Biochemist: A methionine, flanked by isoleucines on a strand, marks this site on a VOC domain-containing protein from a Candidatus Lokiarchaeota archaeon.

The target sequence is: MSKKPLEIDLSDLKVAQLGIVVKNAEEQAKIMESIYGMPKFAIMIDKGTVTYRGKESNITLKIAMSRFNNMQIELIELVEGECIYKEFLDSGKEGLQHLSYFVEDLDTYIEAFKKAGFEVIHYGQIGKQRFAYFDTKETFGILLEFQETVKRRKKK

Our 68-residue minibinder starts as: GFRADISEADGTLRIRLRYNGSDIDRLAEVAARISDPDVRARFEFLLDFLIDDDSDEVREVTFLFRLN

Predicted complex (target, then binder):
């Protein structure tokens, strides 16, 4: 209702990642490998800090990653912490939670979505990957995430 | 400081790391210790997302790779 048209063109973007939130990432990875023949998932357990609904939050995630059908398949298990993945699990759901786009300049998309009336409900950086989630469920049916790989000169 | 613990149990290779951006050369040495080239490539791929050589932030991360 309160959203305005985006002033940025999304038509040339491709969905780069399916984000799937589950209670047990290792178990789900084995299922998807077995049934669908997905390549073996690489699993990472990482602690990080995100800005979640305007507040800093420390979270621990177990993330299983594979590539299938020219997309990243990302399985996310919440180990601990307040975040948007907890919202999904607390609503009694497991499954597809977000779509992700890789972009050259994340701030451009953040500005455009904010101007259109969206909130950045979950934001952070893991290594070189900056990411932002917008409150798009009501208007798009699922959360949209945008990611940027930050590039820096190596110094000596 | 920097820590790297590589272990294998029940067909799973576990790599536990404690590092910051100044440890990039040491992380490359960890990758070289992985004998399975598919696992090494996947580990190197994940490291490319995690290493920020301008950062003093200490990170603790665990990687798990099923060997088959």
């Amino acid at each position: 209702m309160s959203k305005k048209p985006l002033e940025i063109d999304l038509s040339d973007l491709k969905v780069a990642q399916l984000g799937i939130v589950v209670k047990n990432a290792e178990e789900q990875a084995k299922i998807m490998e077995s049934i669908y023949g997905m390549p073996k998932f690489a699993i990472m357990i990482d602690k990080g800090t995100v800005t979640y609904r305007g507040k800093e939050s420390n979270i621990t995630l177990k993330i299983a990653m594979s590539r299938f059908n020219n997309m990243q398949i990302e399985l996310i298990e919440l180990v601990e912490g307040e975040c948007i993945y907890k919202e999904f699990l607390d609503s009694g759901k497991e499954g597809l939670q977000h779509l992700s786009y890789f972009v050259e300049d994340l701030d451009t998309y953040i500005e455009a979505f904010k101007k259109a009336g969206f909130e950045v409900i979950h934001y952070g950086q893991i290594g070189k990957q900056r990411f932002a989630y917008f409150d798009t469920k009501e208007t798009f049916g699922i959360l949209l995430e945008f990611q940027e790989t930050v590039k820096r000169r190596k110094k000596k | 400081g920097f820590r790297a613990d590589i272990s294998e149990a029940d067909g799973t290779l576990r790599i536990r790391l404690r590092y910051n951006g100044s440890d990039i050369d040491r992380l490359a040495e960890v990758a070289a210790r992985i004998s399975d080239p598919d696992v090494r490539a996947r580990f190197e791929f994940l490291l490319d997302f995690l290493i920020d050589d301008d950062s003093d932030e200490v990170r603790e991360v665990t990687f798990l790779f099923r060997l088959n």

Structural biologist: Every structure and binding outcome here is a model prediction, not an experimental finding. Each candidate is built on the best design so far and compared with it.

Biochemist: Take D52Y+R59N+F65M+R66S. Binder Asp52, Arg59 and Arg66 form salt bridges with target Arg152, Asp46 and Glu33, while Phe65 rests on target Ala42. What is the predicted effect on binding?

Structural biologist: Decline. No reliable pose emerges. Losing the charge pairs may contribute, but no substitution is isolated.

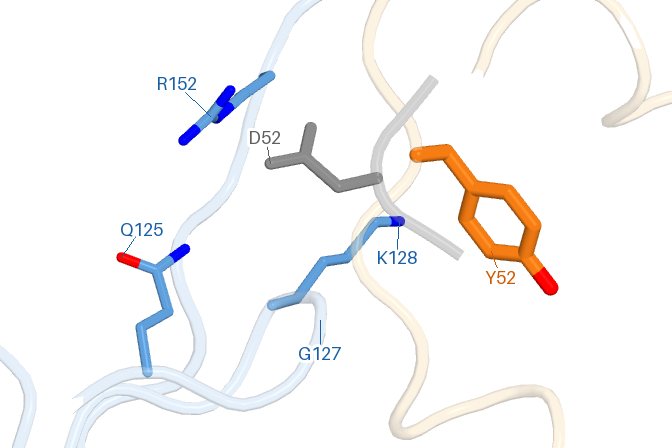
D52Y laid onto the earlier pose near target Lys128 and Arg152, with the old side chain gray, the new one orange and target residues blue. These views use one predicted model apiece and draw its polar contacts as dashes; the text counts only contacts that most of the models share.

Biochemist: Is R42Q+D48S+L64A neutral? Binder Arg42 hydrogen-bonds to target Lys40's backbone, Asp48 grazes target Lys128, and Leu64 meets target Ile43 through both backbone and side chain.

Structural biologist: No, it is predicted to be detrimental, with uncertain docking. Alanine may be too small to cover target Ile43.

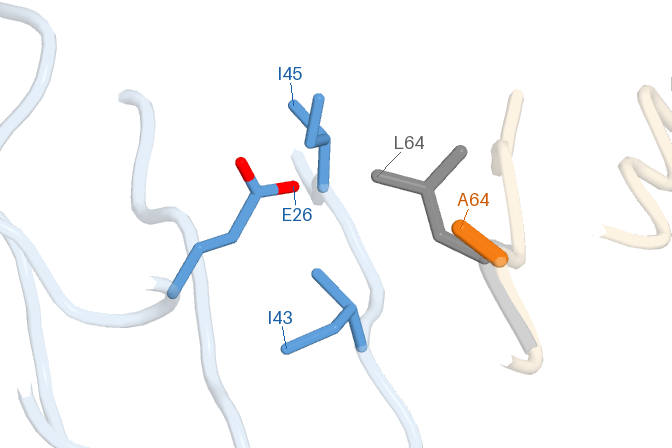
L64A beside target Ile43 and Ile45.

Biochemist: In D53Q+R59Y+R66E, binder Asp53 has no steady partner, while the arginines pair with target Asp46 and Glu33. Is binding more or less avid?

Structural biologist: Far less avid, by prediction, and the pose is unresolved. Neither replacement for arginine can supply those salt bridges.

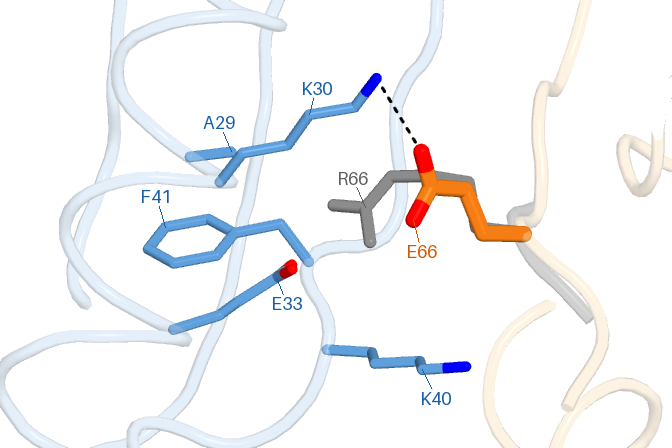
R66E near target Lys30, Glu33 and Lys40.

Biochemist: R42K+R59Y+R66K replaces the binder arginines touching target Lys40, Asp46 and Glu33. How does predicted affinity change?

Structural biologist: It falls sharply, without a trustworthy pose. Keeping positive charge at binder positions 42 and 66 is not enough here. R59Y is common to both recent large losses, making it a suspect.

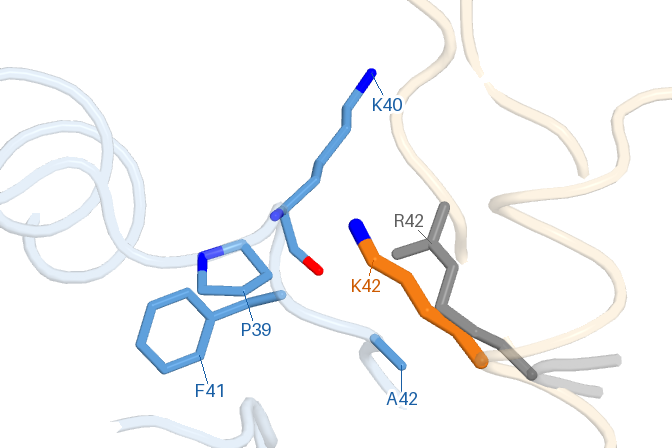
R42K near target Lys40, Phe41 and Ala42.

Biochemist: Would R66D alone strengthen the grip? Binder Arg66 lies against target Lys30 and pairs with Glu33.

Structural biologist: No, the predicted grip weakens and placement is uncertain. In this background, trading attraction to target Glu33 for repulsion is a plausible cause.

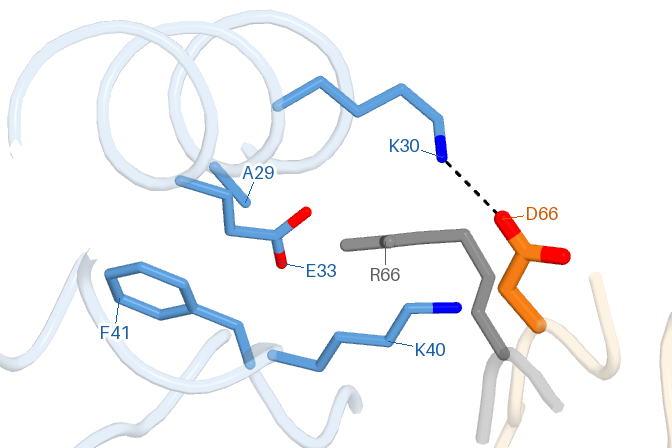
R66D near target Lys30, Glu33 and Lys40.

Biochemist: F63M changes a binder ring that rests on target Met44. A verdict on the predicted effect?

Structural biologist: None. The methionine only brushes target Ile43 and Met44. Binder Val61 leaves Met44 while Leu46 gains it, perhaps compensating. We keep the starting design.

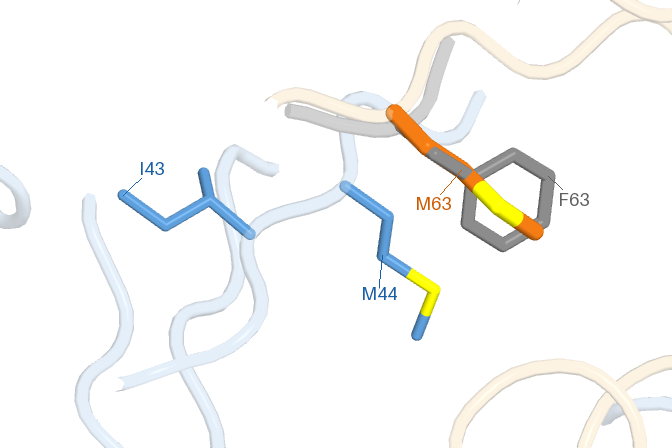
F63M beside target Ile43 and Met44.

Biochemist: Is L64N neutral? Binder Leu64 covers target Ile43 and hydrogen-bonds with it, backbone to backbone.

Structural biologist: No, it is predicted to be highly detrimental, leaving no dependable pose. Asparagine can make the same backbone bond, so the likely problem is a polar side chain on a hydrophobic patch.

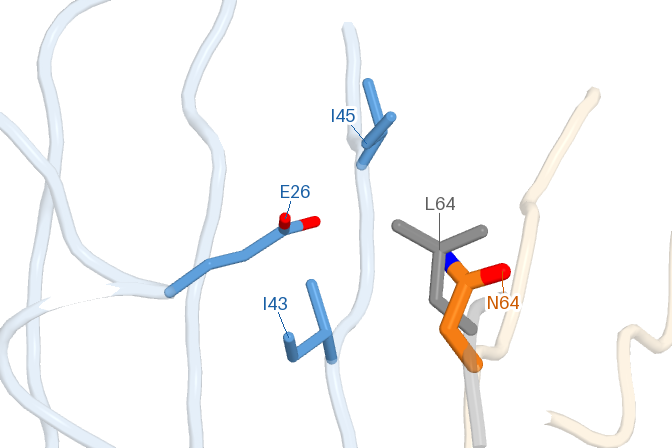
L64N beside target Ile43 and Ile45.

Biochemist: Next is R42E+L50R+F63N+L64V. Binder Arg42 bonds to target Lys40, Leu50 and Phe63 touch target Met44, and Leu64 covers target Ile43. More or less avid?

Structural biologist: Much less avid in the model, with docking unresolved. Surrounding target Met44 with charged and polar groups probably hurts, though the other substitutions may too.

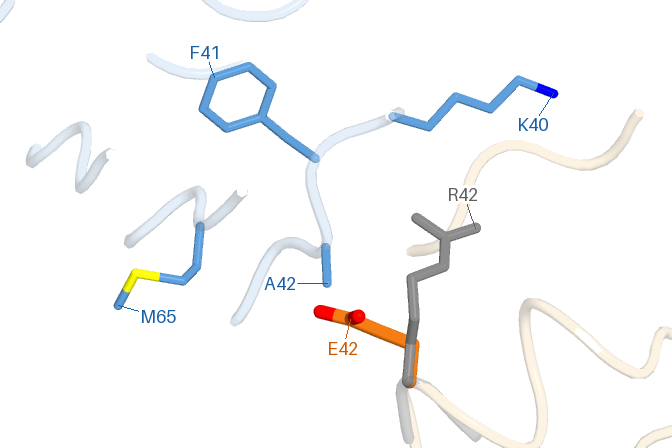
R42E laid onto the earlier pose near target Lys40 and Ala42.

Biochemist: In L27I+F49I+L50I, binder Leu27 has no steady target contact, Phe49 touches target Gln129 and the Lys128 backbone, and Leu50 meets target Met44. What happens to predicted affinity?

Structural biologist: It rises, and all three carry forward. Ile27 stays off the interface, Ile49 and Ile50 both reach target Ile126, and Ile50 retains Met44. Binder Arg42, Phe45 and Leu46 gain target Ala42, Met65 and Ile43, respectively. The helix seems to seat better against this hydrophobic surface, though the credit cannot be divided.

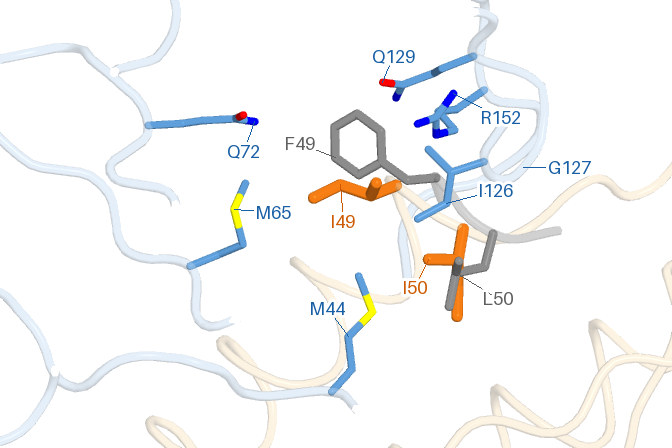
F49I+L50I near target Met44, Ile126 and Gln129.

Biochemist: Would R42Y+E44W+D54Y+F63W strengthen the grip? Binder Arg42 contacts target Lys40 through Ala42, Glu44 has no steady partner, Asp54 pairs with target Lys128, and Phe63 touches target Met44.

Structural biologist: No, predicted binding weakens greatly, with no credible pose. Added bulk and the lost charge pair are both possible causes.

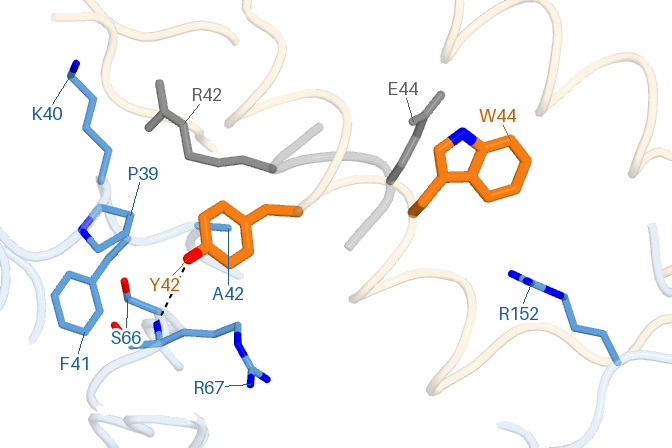
R42Y+E44W near target Lys40, Ala42 and Arg67.

Biochemist: Consider R42M+E44A+L46F+I49T. Binder Arg42 and Glu44 are as before, Leu46 spans target Ala42, Ile43, Met44 and Met65, and Ile49 meets target Ile126. The predicted effect?

Structural biologist: Decline. Binder Met42 keeps only target Ala42, Phe46 loses target Ile43 and Met65, and Thr49 leaves target Ile126. That thinner hydrophobic coverage probably outweighs a new backbone bond from binder Asp48 to target Lys128.

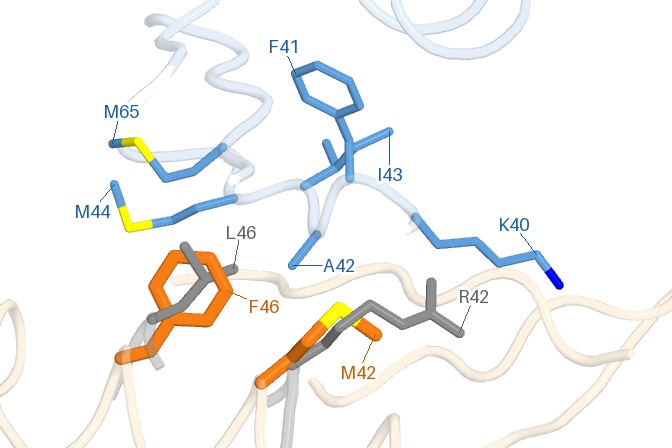
L46F+R42M near target Ala42, Met44 and Met65.

Biochemist: Is F45W+D48S+F65Y+L67F neutral? Binder Phe45 lies on target Met65 and Arg67, and Phe65 on target Ala42. Binder Asp48 and Leu67 skim target Gln129 and Lys40.

Structural biologist: No, it is strongly detrimental in the prediction. Binder Trp45 adds target Ser66, Tyr65 shifts to target Lys40, and Phe67 makes a backbone bond there. But binder Leu46 loses target Ile43, and Arg66 sits near the like-charged target Lys30. The larger rings may unsettle the fit.

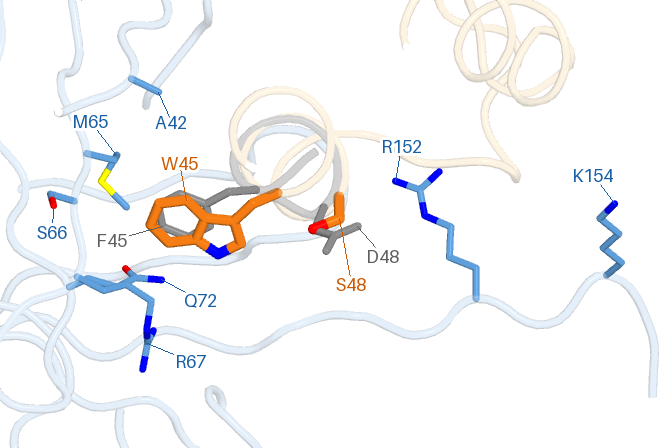
F45W+D48S near target Met65, Ser66 and Arg67.

Biochemist: With D48E+D53Q+R59P+L67N, binder Asp53 and Arg59 currently pair with target Lys128 and Asp46, while Asp48 and Leu67 make those same glancing contacts. More or less avid?

Structural biologist: Far less avid, the model suggests, with no settled pose. Both salt bridges become impossible, and proline could distort the binder strand.

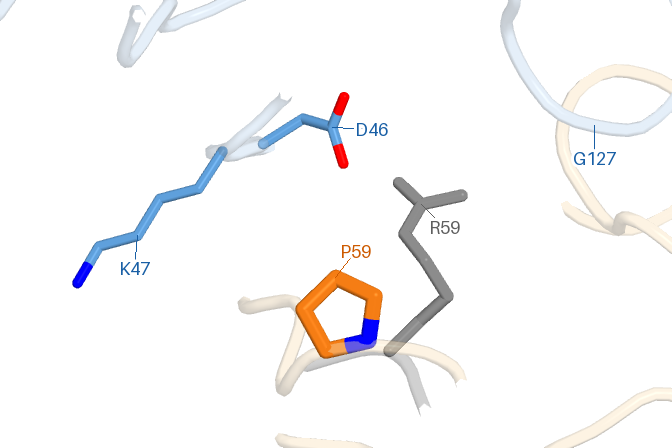
R59P laid onto the earlier pose near target Asp46 and Lys47.

Biochemist: In G21S+I50F+D52F+T62I, binder Gly21 is off the interface, Ile50 touches target Met44 and Ile126, Asp52 meets target Gly127 and Lys128, and Thr62 pairs with target Ile45's backbone. And predicted affinity?

Structural biologist: It drops steeply. Binder Phe50 and Ile62 retain their partners, but Phe52 hardly reaches its own. Despite gains elsewhere, binder Leu46 loses target Ile43 and Met44, suggesting that added bulk displaces the helix.

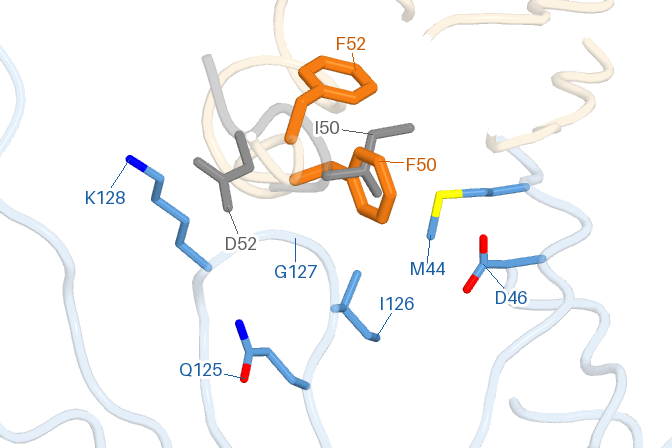
I50F+D52F near target Met44, Ile126 and Lys128.

Biochemist: Would D5E+D53P+R66D strengthen the grip? Binder Asp5 has no steady partner, while Asp53 and Arg66 pair with target Lys128 and Glu33.

Structural biologist: No, it weakens the predicted grip. Binder Pro53 only grazes target Arg152, and Asp66 skims target Lys30 and Lys40. The lost salt bridges apparently go unreplaced.

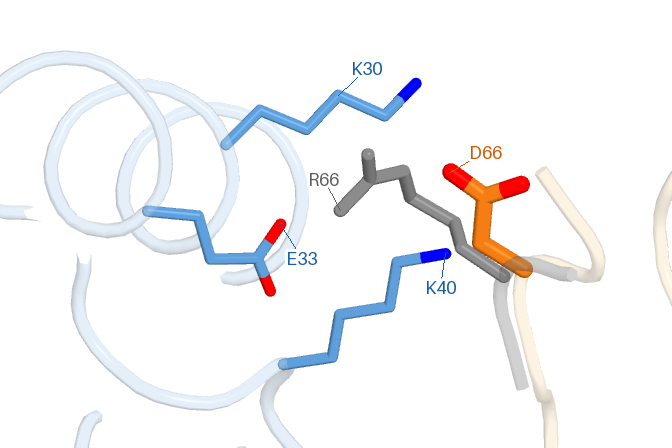
R66D near target Lys30, Glu33 and Lys40.

Biochemist: Now I50L+D53P+F65L+R66D. Binder Ile50 touches target Met44 and Ile126, Phe65 rests on target Ala42, and Asp53 and Arg66 hold those same bridges. A verdict on the prediction?

Structural biologist: Improvement, and all four carry forward. Binder Asp66 now forms salt bridges with target Lys30 and Lys40, although Glu33 remains close. Binder Leu50 keeps target Met44, Pro53 and Leu65 lack steady contacts, and Asp48 and Ile49 gain backbone bonds to target Lys128. Since D53P and R66D also appear in the previous candidate, the leucines may permit a fit in which aspartate reaches the lysines.

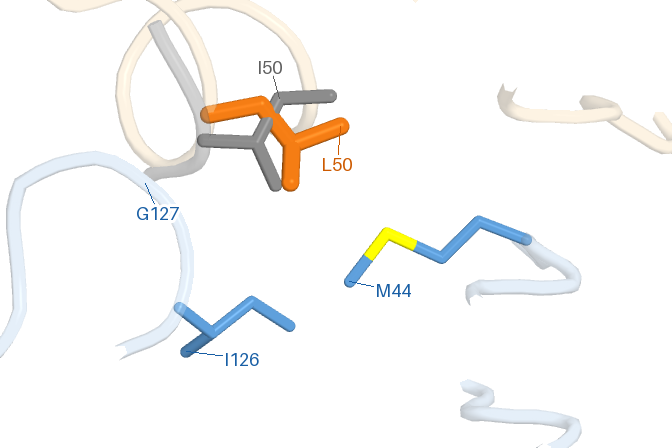
I50L near target Met44 and Ile126.

Biochemist: Is T62I+F63L+D66R neutral? Binder Thr62 bonds to target Ile45's backbone, Phe63 now only brushes target Ile43 and Met44, and Asp66 pairs with those lysines.

Structural biologist: Yes, predicted to be about neutral, so we do not keep it. Binder Ile62 and Leu63 lie against target Ile45 and Met44, and Arg66 regains target Glu33. This mixed-charge patch seems able to accept either charge.

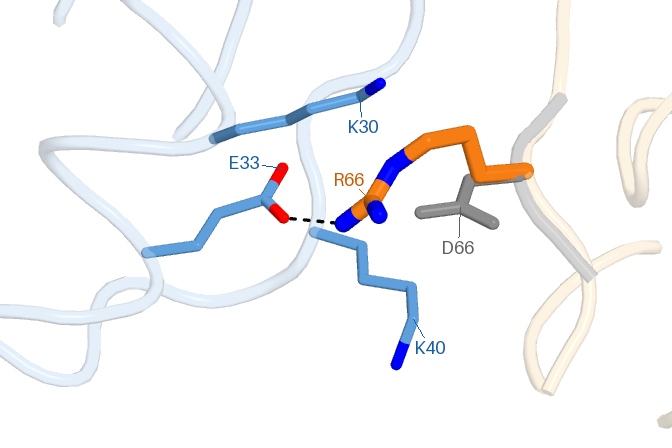
D66R near target Lys30, Glu33 and Lys40.

Biochemist: I51Y changes a binder loop residue that just grazes target Lys128. More or less avid?

Structural biologist: More avid, by prediction, and it carries forward. The tyrosine also only grazes Lys128, while binder Leu64 gains target Ile45. The tyrosine's own contacts do not explain the benefit.

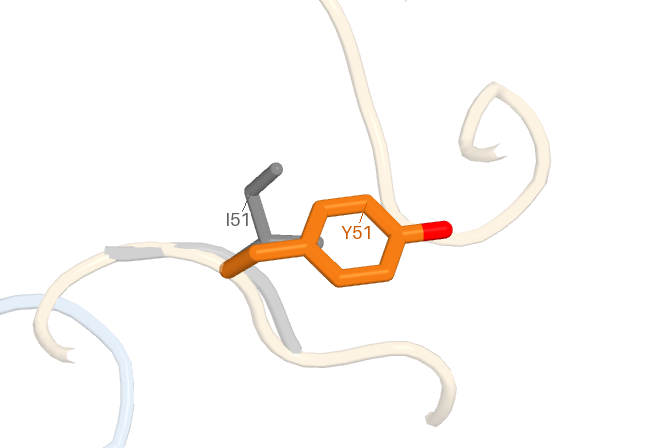
I51Y, with no target residue close enough to be drawn.

Biochemist: In I49P+L50Y+E60D+L67S, binder Ile49 bonds to target Lys128's backbone, Leu50 covers target Met44 and Ile126, Glu60 skims target Asp46, and Leu67 has no steady partner. How does predicted affinity respond?

Structural biologist: It falls. Binder Pro49 and Tyr50 reach target Gln129, but the backbone bonds from positions 48 and 49 to target Lys128 disappear, along with Asp48's salt bridge. Proline lacks an amide hydrogen and may reshape this end of the helix.

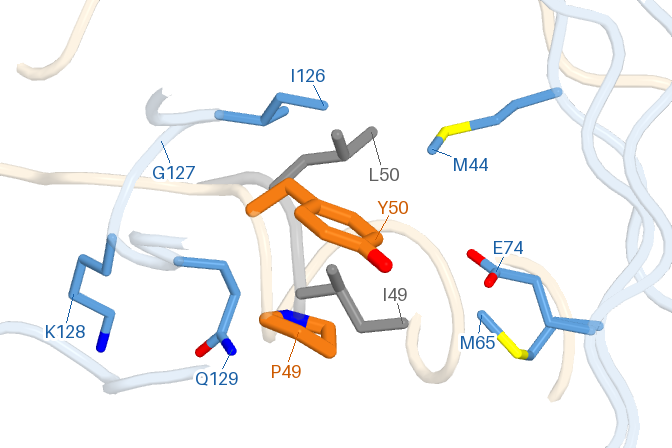
L50Y+I49P near target Met44, Ile126 and Gln129.

Biochemist: Which design comes out best overall?

Structural biologist: The one carrying L27I+F49I+I51Y+D53P+F65L+R66D, with leucine restored at position 50. Its predicted binding is far better than the start's, and its interface is modelled with confidence.

Its sequence is: GFRADISEADGTLRIRLRYNGSDIDRIAEVAARISDPDVRARFEFLLDILYDPDSDEVREVTFLLDLN

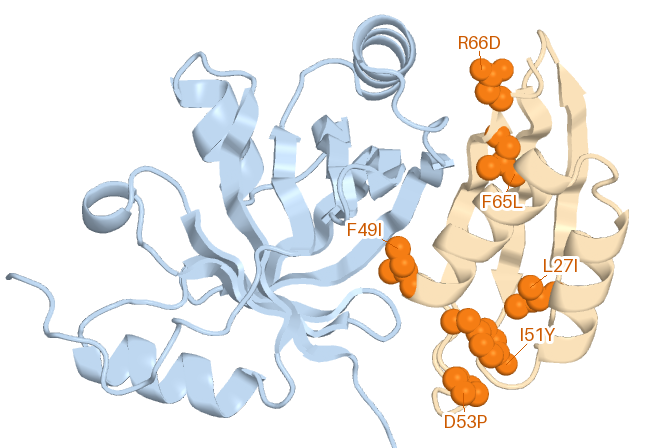
The final complex, target pale blue and binder pale orange, with side chains that differ from the start as orange spheres.

Biochemist: What does this target want from a binder?

Structural biologist: The predictions favor a binder strand paired through positions 62 and 64 with the backbone of target Ile45 and Ile43, with hydrophobic Leu64 covering both. Alongside it, they favor aliphatic residues at helix positions 46 and 50 over target Met44 and its neighbors, and Phe45 on target Met65 and Arg67. Binder Asp48 and Ile49 hold target Lys128 through backbone bonds, and Tyr51 helps for unclear reasons.

Around the rim, they favor keeping binder Arg42 against target Lys40 and Ala42, and Arg59 paired with target Asp46, though neither is tested alone. Binder position 66 can take either charge, provided it reaches a partner. The clearest thing to avoid is a polar residue like asparagine at 64. More tentatively, avoid aromatic rings at 46 and 50, and proline at 49 or 59.